# Antibody Fv edits against the sulfurtransferase GlpE

The target was thiosulfate sulfurtransferase GlpE from Alphaproteobacteria.

Target sequence: MNLLARIFGGKPADPDDWVEAADLAALLKSKTPPVIVDVRGPGEFSGPVGHIASARNIPLNQFPNHIAKLVAEPRALVLVCHSDRRSAAAAKMLRRAGRTKVAVLRGGMMGWRT

Starting Fv, numbered sequentially along each chain: VH: EVQLVESGGGLVQPGGSLRLSCAASEFTFSDYDMSWVRQAPGKGLEWVSVIGYSGNTDYADSVKGRFTISRDNSKNTLYLQMNSLRAEDTGVYYCARLDDDTIAYWGQGTLVTVSS VL: DIQMTQSPSSLSASVGDRVTITCQASQDIISFLNWYQQKPGKAPKLLIFDATKLQTGVPSRFSASGSGTDFTFTISSLQPEDIATYYCHQDYTYPFTFGQGTRLEIK

Modelled complex:
């Protein structure tokens, strides 16, 4: 079973369920990788810190316009920002809209090692 | 109480180099993102650079390619290597700890003067 | 980059006055806006984060409001020790940027 099932299916989660960078790197190599949504601004997404290659960029101030589509996404979602403050806010929006399977990359792109 | 103490400022000629240090104490340094912020004399504040707890870095456009932020977690020390210095780099350089991207705690600053 | 524009650039007020400083962001930053106080010769000090939340140890005469692009900082009753330059700062997206500052004097 994939790592996201362990994270979400275990103990009652705090509202900001987390995934560690090493675990996400492993998930990205799996047969059913999660959808990555990067909520940073476009300049950050294209900037020198880089982004996860498969990520979709949906800036946080535009995120409400995308909630319906993301709630309907059948794959696991992982949210990313520069640290994890913006992505935690986006995760709360999705959970309030009924999306139960969403995680936040702890430490964001500043914590991303691979 | 968070303590951040900068050192290494001084007078340097244009084109020269300088290395700033920031000694951190009273918190777990390795858990936090850290930043440098500068202030030209009589002017406002300008973000310079950030380093994540895992070592990823970012820079203001005005210093990219000239400045390098680094950290040594075993010494609880943040660094700023400044190369190819220009007159406009003159100012007080503050070390800062980020709490969830918010610049929450500041050191006292160290003065860098770039002058012929 | 997000430009942060403060108004006014400077002001004078009497002890006991209500003081208001505004900050405008060039794009929507939600509530990712902080306020700093810098006394002469000193490092900046965080007063307010997340647009409205007081940092620990900050007197209750300081407050702030706003979201989106328009933000307001208020001192309800000015004290002599409030002489400083005040800065707004966005931490919504890199590069993080400051307003140009507002110098507050007691007349």
């Amino acid at each position: 079973m994939n790592l996201l099932a362990r994270i979400f299916g275990g103990k009652p989660a705090d509202p900001d369920d987390w995934v560690e960078a090493a675990d996400l790197a492993a998930l990205l190599k799996s047969k059913t990788p999660p959808v990555i949504v990067d909520v940073r601004g476009p300049g950050e997404f294209s900037g020198p810190v880089g982004h996860i290659a498969s990520a979709r960029n949906i800036p946080l101030n535009q995120f409400p316009n995308h909630i319906a589509k993301l709630v309907a996404e059948p794959r696991a979602l992982v949210l990313v920002c520069h640290s994890d403050r913006r992505s935690a806010a986006a995760a709360k929006m999705l959970r309030r809209a009924g999306r139960t399977k969403v995680a936040v990359l702890r430490g964001g792109m500043m914590g991303w090692r691979t | 109480e968070v303590q951040l103490v900068e050192s290494g400022g001084g007078l340097v000629q244009p084109g020269g180099s300088l290395r700033l240090s920031c000694a951190a104490s009273e918190f777990t340094f390795s858990d936090y993102d850290m930043s440098w912020v500068r202030q030209a004399p009589g002017k406002g504040l300008e973000w310079v650079s950030v380093i994540g707890y895992s070592g990823n870095t970012d820079y203001a456009d005005s210093v990219k390619g000239r400045f390098t932020i680094s950290r040594d977690n075993s010494k609880n020390t943040l660094y700023l290597q400044m190369n190819s210095l220009r007159a406009e780099d003159t100012g007080v350089y503050y070390c800062a700890r980020l709490d969830d991207d918010t610049i929450a705690y500041w050191g006292q600053g160290t003065l860098v003067t770039v002058s012929s | 980059d997000i430009q942060m524009t403060q108004s006014p650039s400077s002001l004078s007020a009497s002890v006991g006055d209500r003081v208001t400083i505004t900050c405008q962001a060039s794009q929507d930053i939600i509530s990712f806006l902080n306020w700093y106080q810098q006394k002469p010769g000193k490092a900046p000090k965080l007063l307010i984060f997340d647009a409205t939340k007081l940092q620990t140890g900050v007197p209750s005469r300081f407050s702030a409001s706003g979201s989106g692009t328009d933000f307001t900082f208020t001192i309800s009753s000015l004290q002599p020790e409030d002489i400083a330059t005040y800065y707004c700062h966005q931490d919504y997206t890199y590069p993080f940027t400051f307003g140009q500052g507002t110098r507050l004097e007691i007349k």

All structures were computer models, and all binding effects were predicted from them rather than measured.

## Trial 1: VH D58A

VH D58A reduced predicted binding relative to the parent sequence, here the starting Fv. The CDR-H2 aspartate had only grazed target P48, V49 and H82. The alanine variant could not be placed reliably, leaving the cause unclear, and it was dropped.

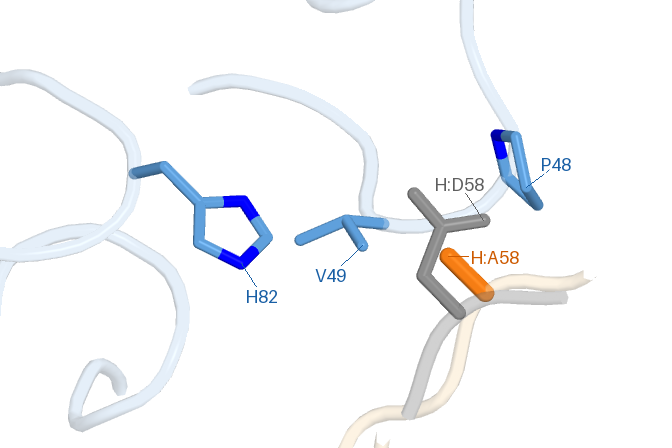
VH D58A near target P48, V49 and H82, with the old side chain gray, the new one orange and target residues blue. Each close-up shows one of several predicted models, with close polar atoms joined by dashes; the text counts only contacts that most of the models share.

## Trial 2: VH S54I

With VH S54I, the Fv was predicted to bind far more weakly, so serine stayed. In CDR-H2, it had hydrogen-bonded to the backbone of target M110 and rested against G111. The variant gave no dependable binding geometry, but isoleucine is bulkier and lacks a hydroxyl, probably a poor match for exposed backbone.

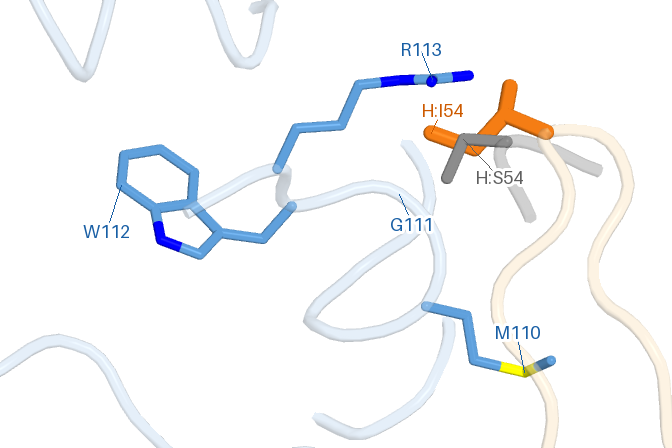
VH S54I beside target M110, G111, W112 and R113.

## Trial 3: VL F32R

VL F32R came out far behind in the prediction and was discarded. The CDR-L1 phenylalanine had lain against target L60, R85 and R86. The variant's position was uncertain, but exchanging a nonpolar ring for a positive charge beside these arginines plausibly sacrificed packing and added repulsion.

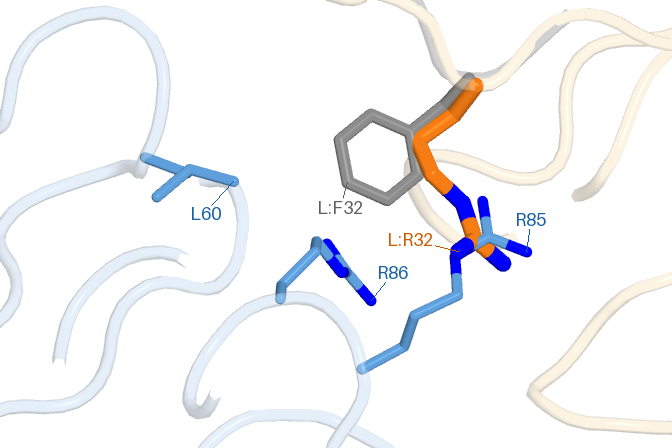
VL F32R overlaid on the parent complex, with target L60, R85 and R86.

## Trial 4: VH D100R

VH D100R improved predicted binding. The CDR-H3 aspartate had sat close to the like charge of target D84. Arginine formed a salt bridge with D84, hydrogen-bonded to its backbone and packed against D84 and R85, while the binder's backbone hydrogen bond to R85 persisted. Turning repulsion into attraction probably explained the gain, and the edit entered the parent sequence.

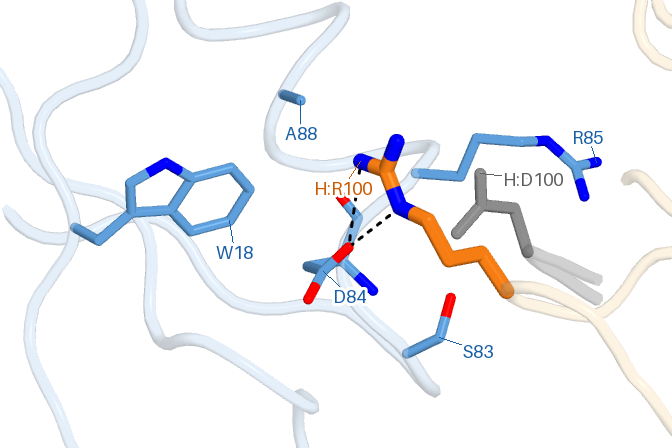
VH D100R among target W18, S83, D84, R85 and A88.

## Trial 5: VL D91E

Predicted binding was unchanged by VL D91E, which was not kept. Both acids at this CDR-L3 position formed a salt bridge with target R85. With glutamate, the backbones of VL 91 and VH R100 stopped hydrogen-bonding to R85, suggesting that the charge pair mattered more than its exact geometry.

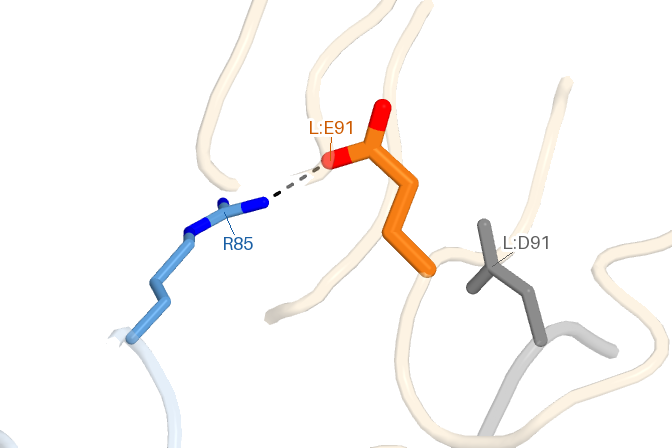
VL D91E facing target R85.

## Trial 6: VH G52A

VH G52A was expected to reduce affinity, and glycine was retained. In CDR-H2, alanine turned a glancing contact with target M110 into packing, and VH N56 gained a hydrogen bond to the M110 backbone. These additions did not explain the loss; the loop may have needed glycine's conformational freedom.

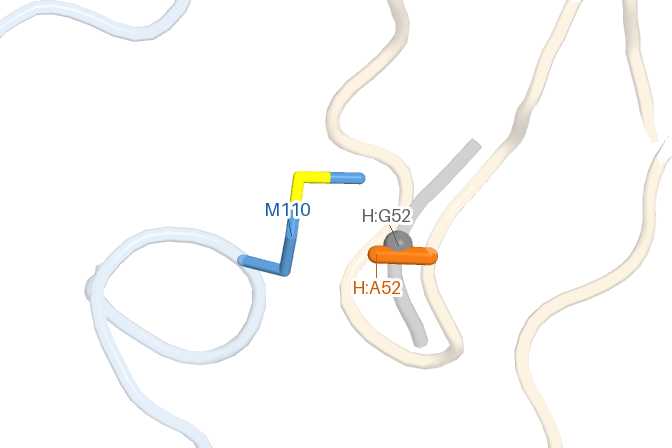
VH G52A next to target M110.

## Trial 7: VL T93H

VL T93H came out level with the parent sequence in the prediction and was set aside. The CDR-L3 threonine had hydrogen-bonded to target E44, whereas histidine leaned against G41 and E44. The new packing may have offset the missing bond.

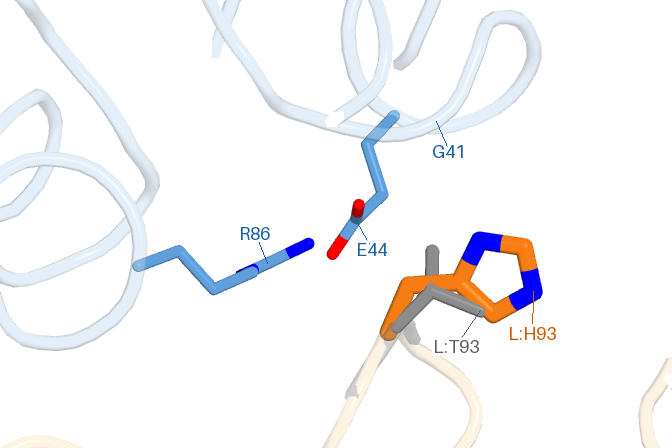
VL T93H with target G41, E44 and R86.

## Trial 8: VH Y53E

The Fv was predicted to bind about as tightly with VH Y53E, so tyrosine remained. Its CDR-H2 ring had covered target G107 and G111, while glutamate only brushed these and M110. VH S54 gained a hydrogen bond to the M110 backbone, perhaps compensating.

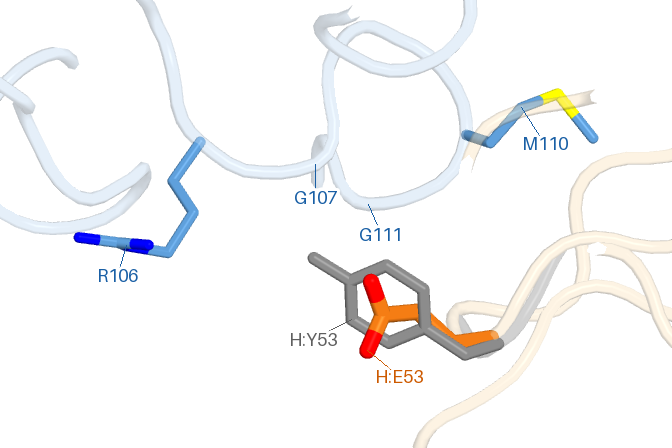
VH Y53E near target R106, G107, M110 and G111.

## Trial 9: VH S54T

VH S54T left predicted binding unchanged and was not adopted. In the parent model, serine touched target G111 and hydrogen-bonded through its backbone to T114. Threonine packed against both and hydrogen-bonded to the M110 backbone. Together with the isoleucine result, this suggested a preference for a small side chain bearing a hydroxyl.

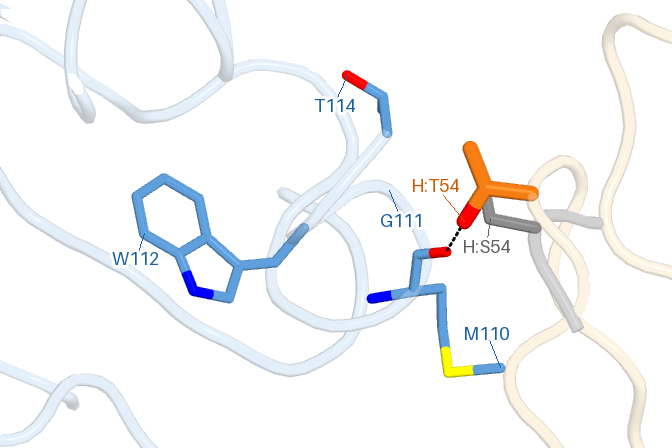
VH S54T beside target M110, G111, W112 and T114.

## Trial 10: VH I51Y

No change in affinity was expected from VH I51Y, and the parent sequence stood. Either residue at this CDR-H2 position made only marginal contact with target M110, so the ring apparently had little to engage. VH R100 lost its backbone hydrogen bond to target R85 without evident cost.

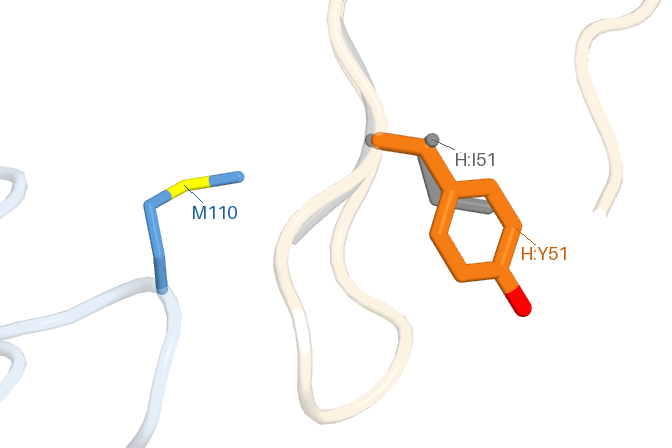
VH I51Y near target M110.

## Trial 11: VL Y92V

The VL Y92V variant was predicted to bind more weakly and was dropped. The CDR-L3 tyrosine had packed against target L60, N61 and R86 and hydrogen-bonded to the side chain and backbone of N61. Valine preserved only the bond from its own backbone to R86, presumably being too short to span this patch.

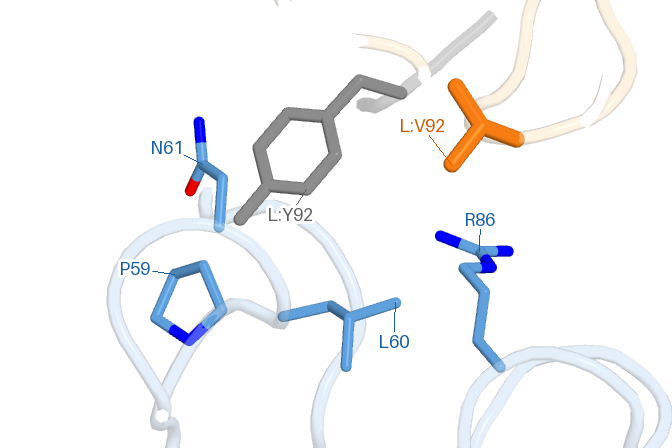
VL Y92V with target P59, L60, N61 and R86.

## Trial 12: VL Y94V

VL Y94V came out ahead in the prediction and was carried forward. Like tyrosine, the CDR-L3 valine packed against target E44 and H82 and hydrogen-bonded to E44 through its backbone. Elsewhere, VH D101 gained packing against H82, while VH N56 lost it against target M110. The smaller residue may have let the loops settle around H82, though the contacts offered no firm explanation.

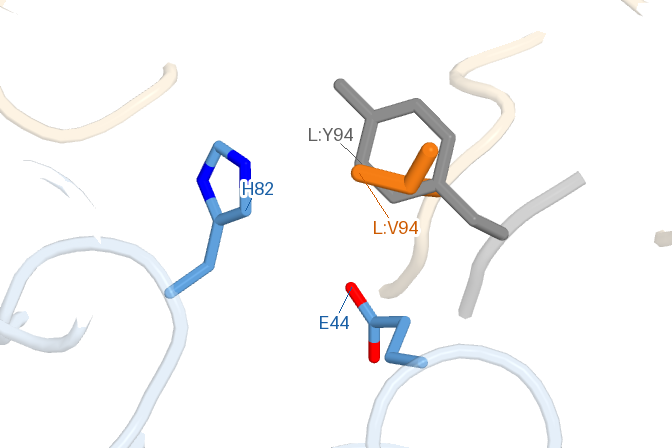
VL Y94V beside target E44 and H82.

## Trial 13: VH Y32D

With VH Y32D, predicted binding held steady, and tyrosine was kept. This CDR-H1 residue had made no lasting target contact, and aspartate merely skimmed target F8. VH R97, D99 and N56 gained packing against target F8, I7 and M110, respectively. Meanwhile, VH D33 lost its packing against M110, and VH R100 its bond to the target D84 backbone. These shifts may have cancelled out.

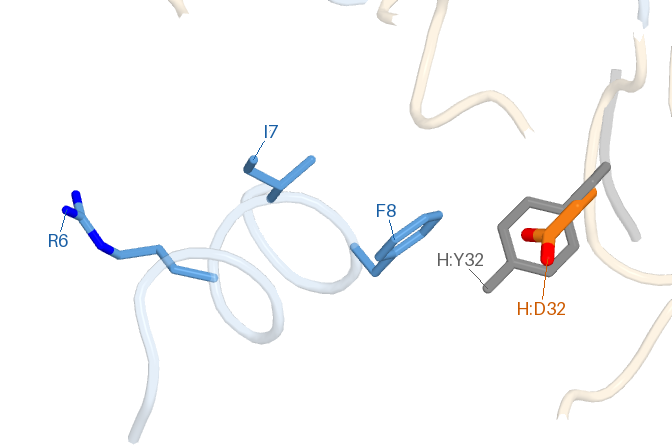
VH Y32D near target R6, I7 and F8.

## Trial 14: VH D31S

VH D31S made no appreciable difference to predicted binding and was left out. Neither residue at this CDR-H1 position touched the target consistently, which probably made the charge dispensable.

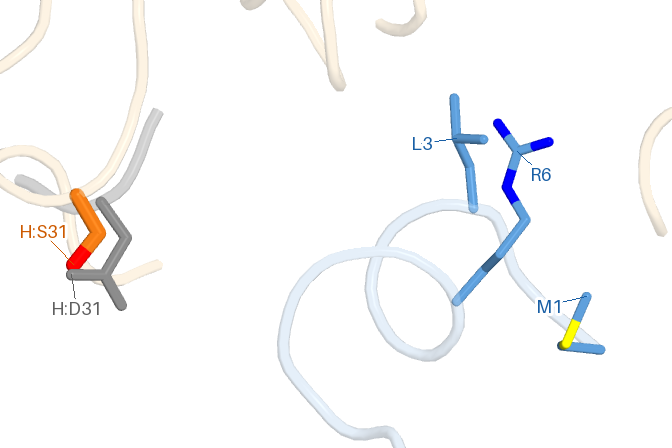
VH D31S with target M1, L3 and R6.

## Trial 15: VH R100D

The reversion VH R100D greatly reduced predicted binding, so arginine stayed. Aspartate retained packing and a backbone hydrogen bond with target R85, but the salt bridge and other contacts with D84 gave way to neighboring negative charges. This supported the inference that charge complementarity drove the preference here.

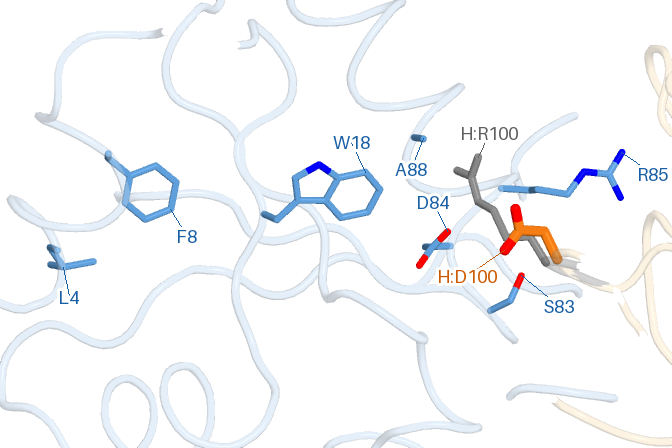
VH R100D among target L4, F8, W18, S83, D84, R85 and A88.

## Trial 16: VL I30K

VL I30K was expected to enhance affinity and joined the parent sequence. The CDR-L1 isoleucine had packed against target L60 and N61; lysine touched only L60, presumably through its aliphatic stem. VL D28 also lost its contacts with N61, and VH R100 its bond to the target D84 backbone. The contacts therefore did not account for the gain.

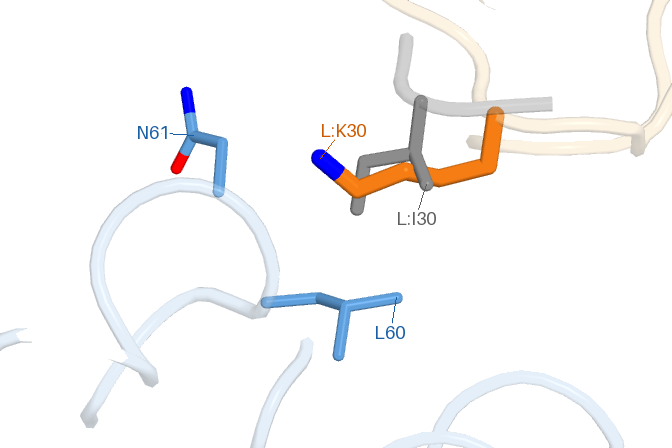
VL I30K beside target L60 and N61.

## The final design

The best design combined VH D100R + VL Y94V + VL I30K. It had a confidently modelled interface and was predicted to bind far more tightly than the starting Fv.

Final sequence: VH: EVQLVESGGGLVQPGGSLRLSCAASEFTFSDYDMSWVRQAPGKGLEWVSVIGYSGNTDYADSVKGRFTISRDNSKNTLYLQMNSLRAEDTGVYYCARLDRDTIAYWGQGTLVTVSS VL: DIQMTQSPSSLSASVGDRVTITCQASQDIKSFLNWYQQKPGKAPKLLIFDATKLQTGVPSRFSASGSGTDFTFTISSLQPEDIATYYCHQDYTVPFTFGQGTRLEIK

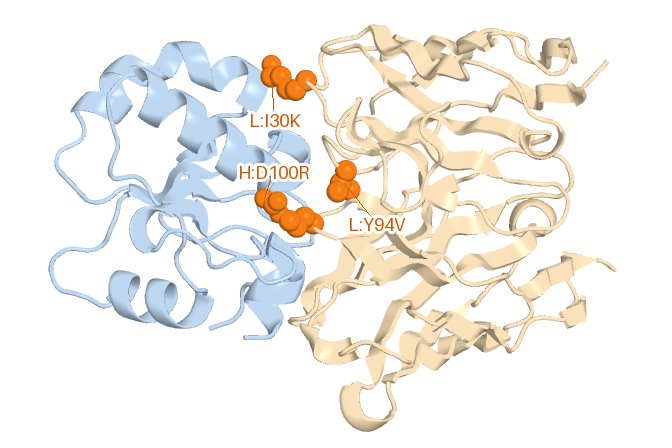
The final complex, with the target pale blue, the Fv pale orange and side chains that differ from the start as orange spheres.

## What the predictions favor against GlpE

At the adjacent target charges D84 and R85, the predictions favored complementary partners. Arginine at VH 100 paired with D84, and either acid at VL 91 paired with R85, which VL D50 also bridged in the final model.

The patch around target L60 and R86 favored the aromatic VL F32 and Y92, with lysine preferred to isoleucine at nearby VL 30. Beside target E44 and H82, compact valine at VL 94 outperformed tyrosine.

Around target M110 and G111, the predictions favored glycine at VH 52 and serine or threonine at VH 54, with aspartate retained at VH 58 near target P48 and V49. VH 31, 32, 51 and 53 and VL 93 tolerated the substitutions tried.

The choices to avoid were an acid at VH 100, arginine at VL 32, isoleucine at VH 54, valine at VL 92 and alanine at VH 52 or 58.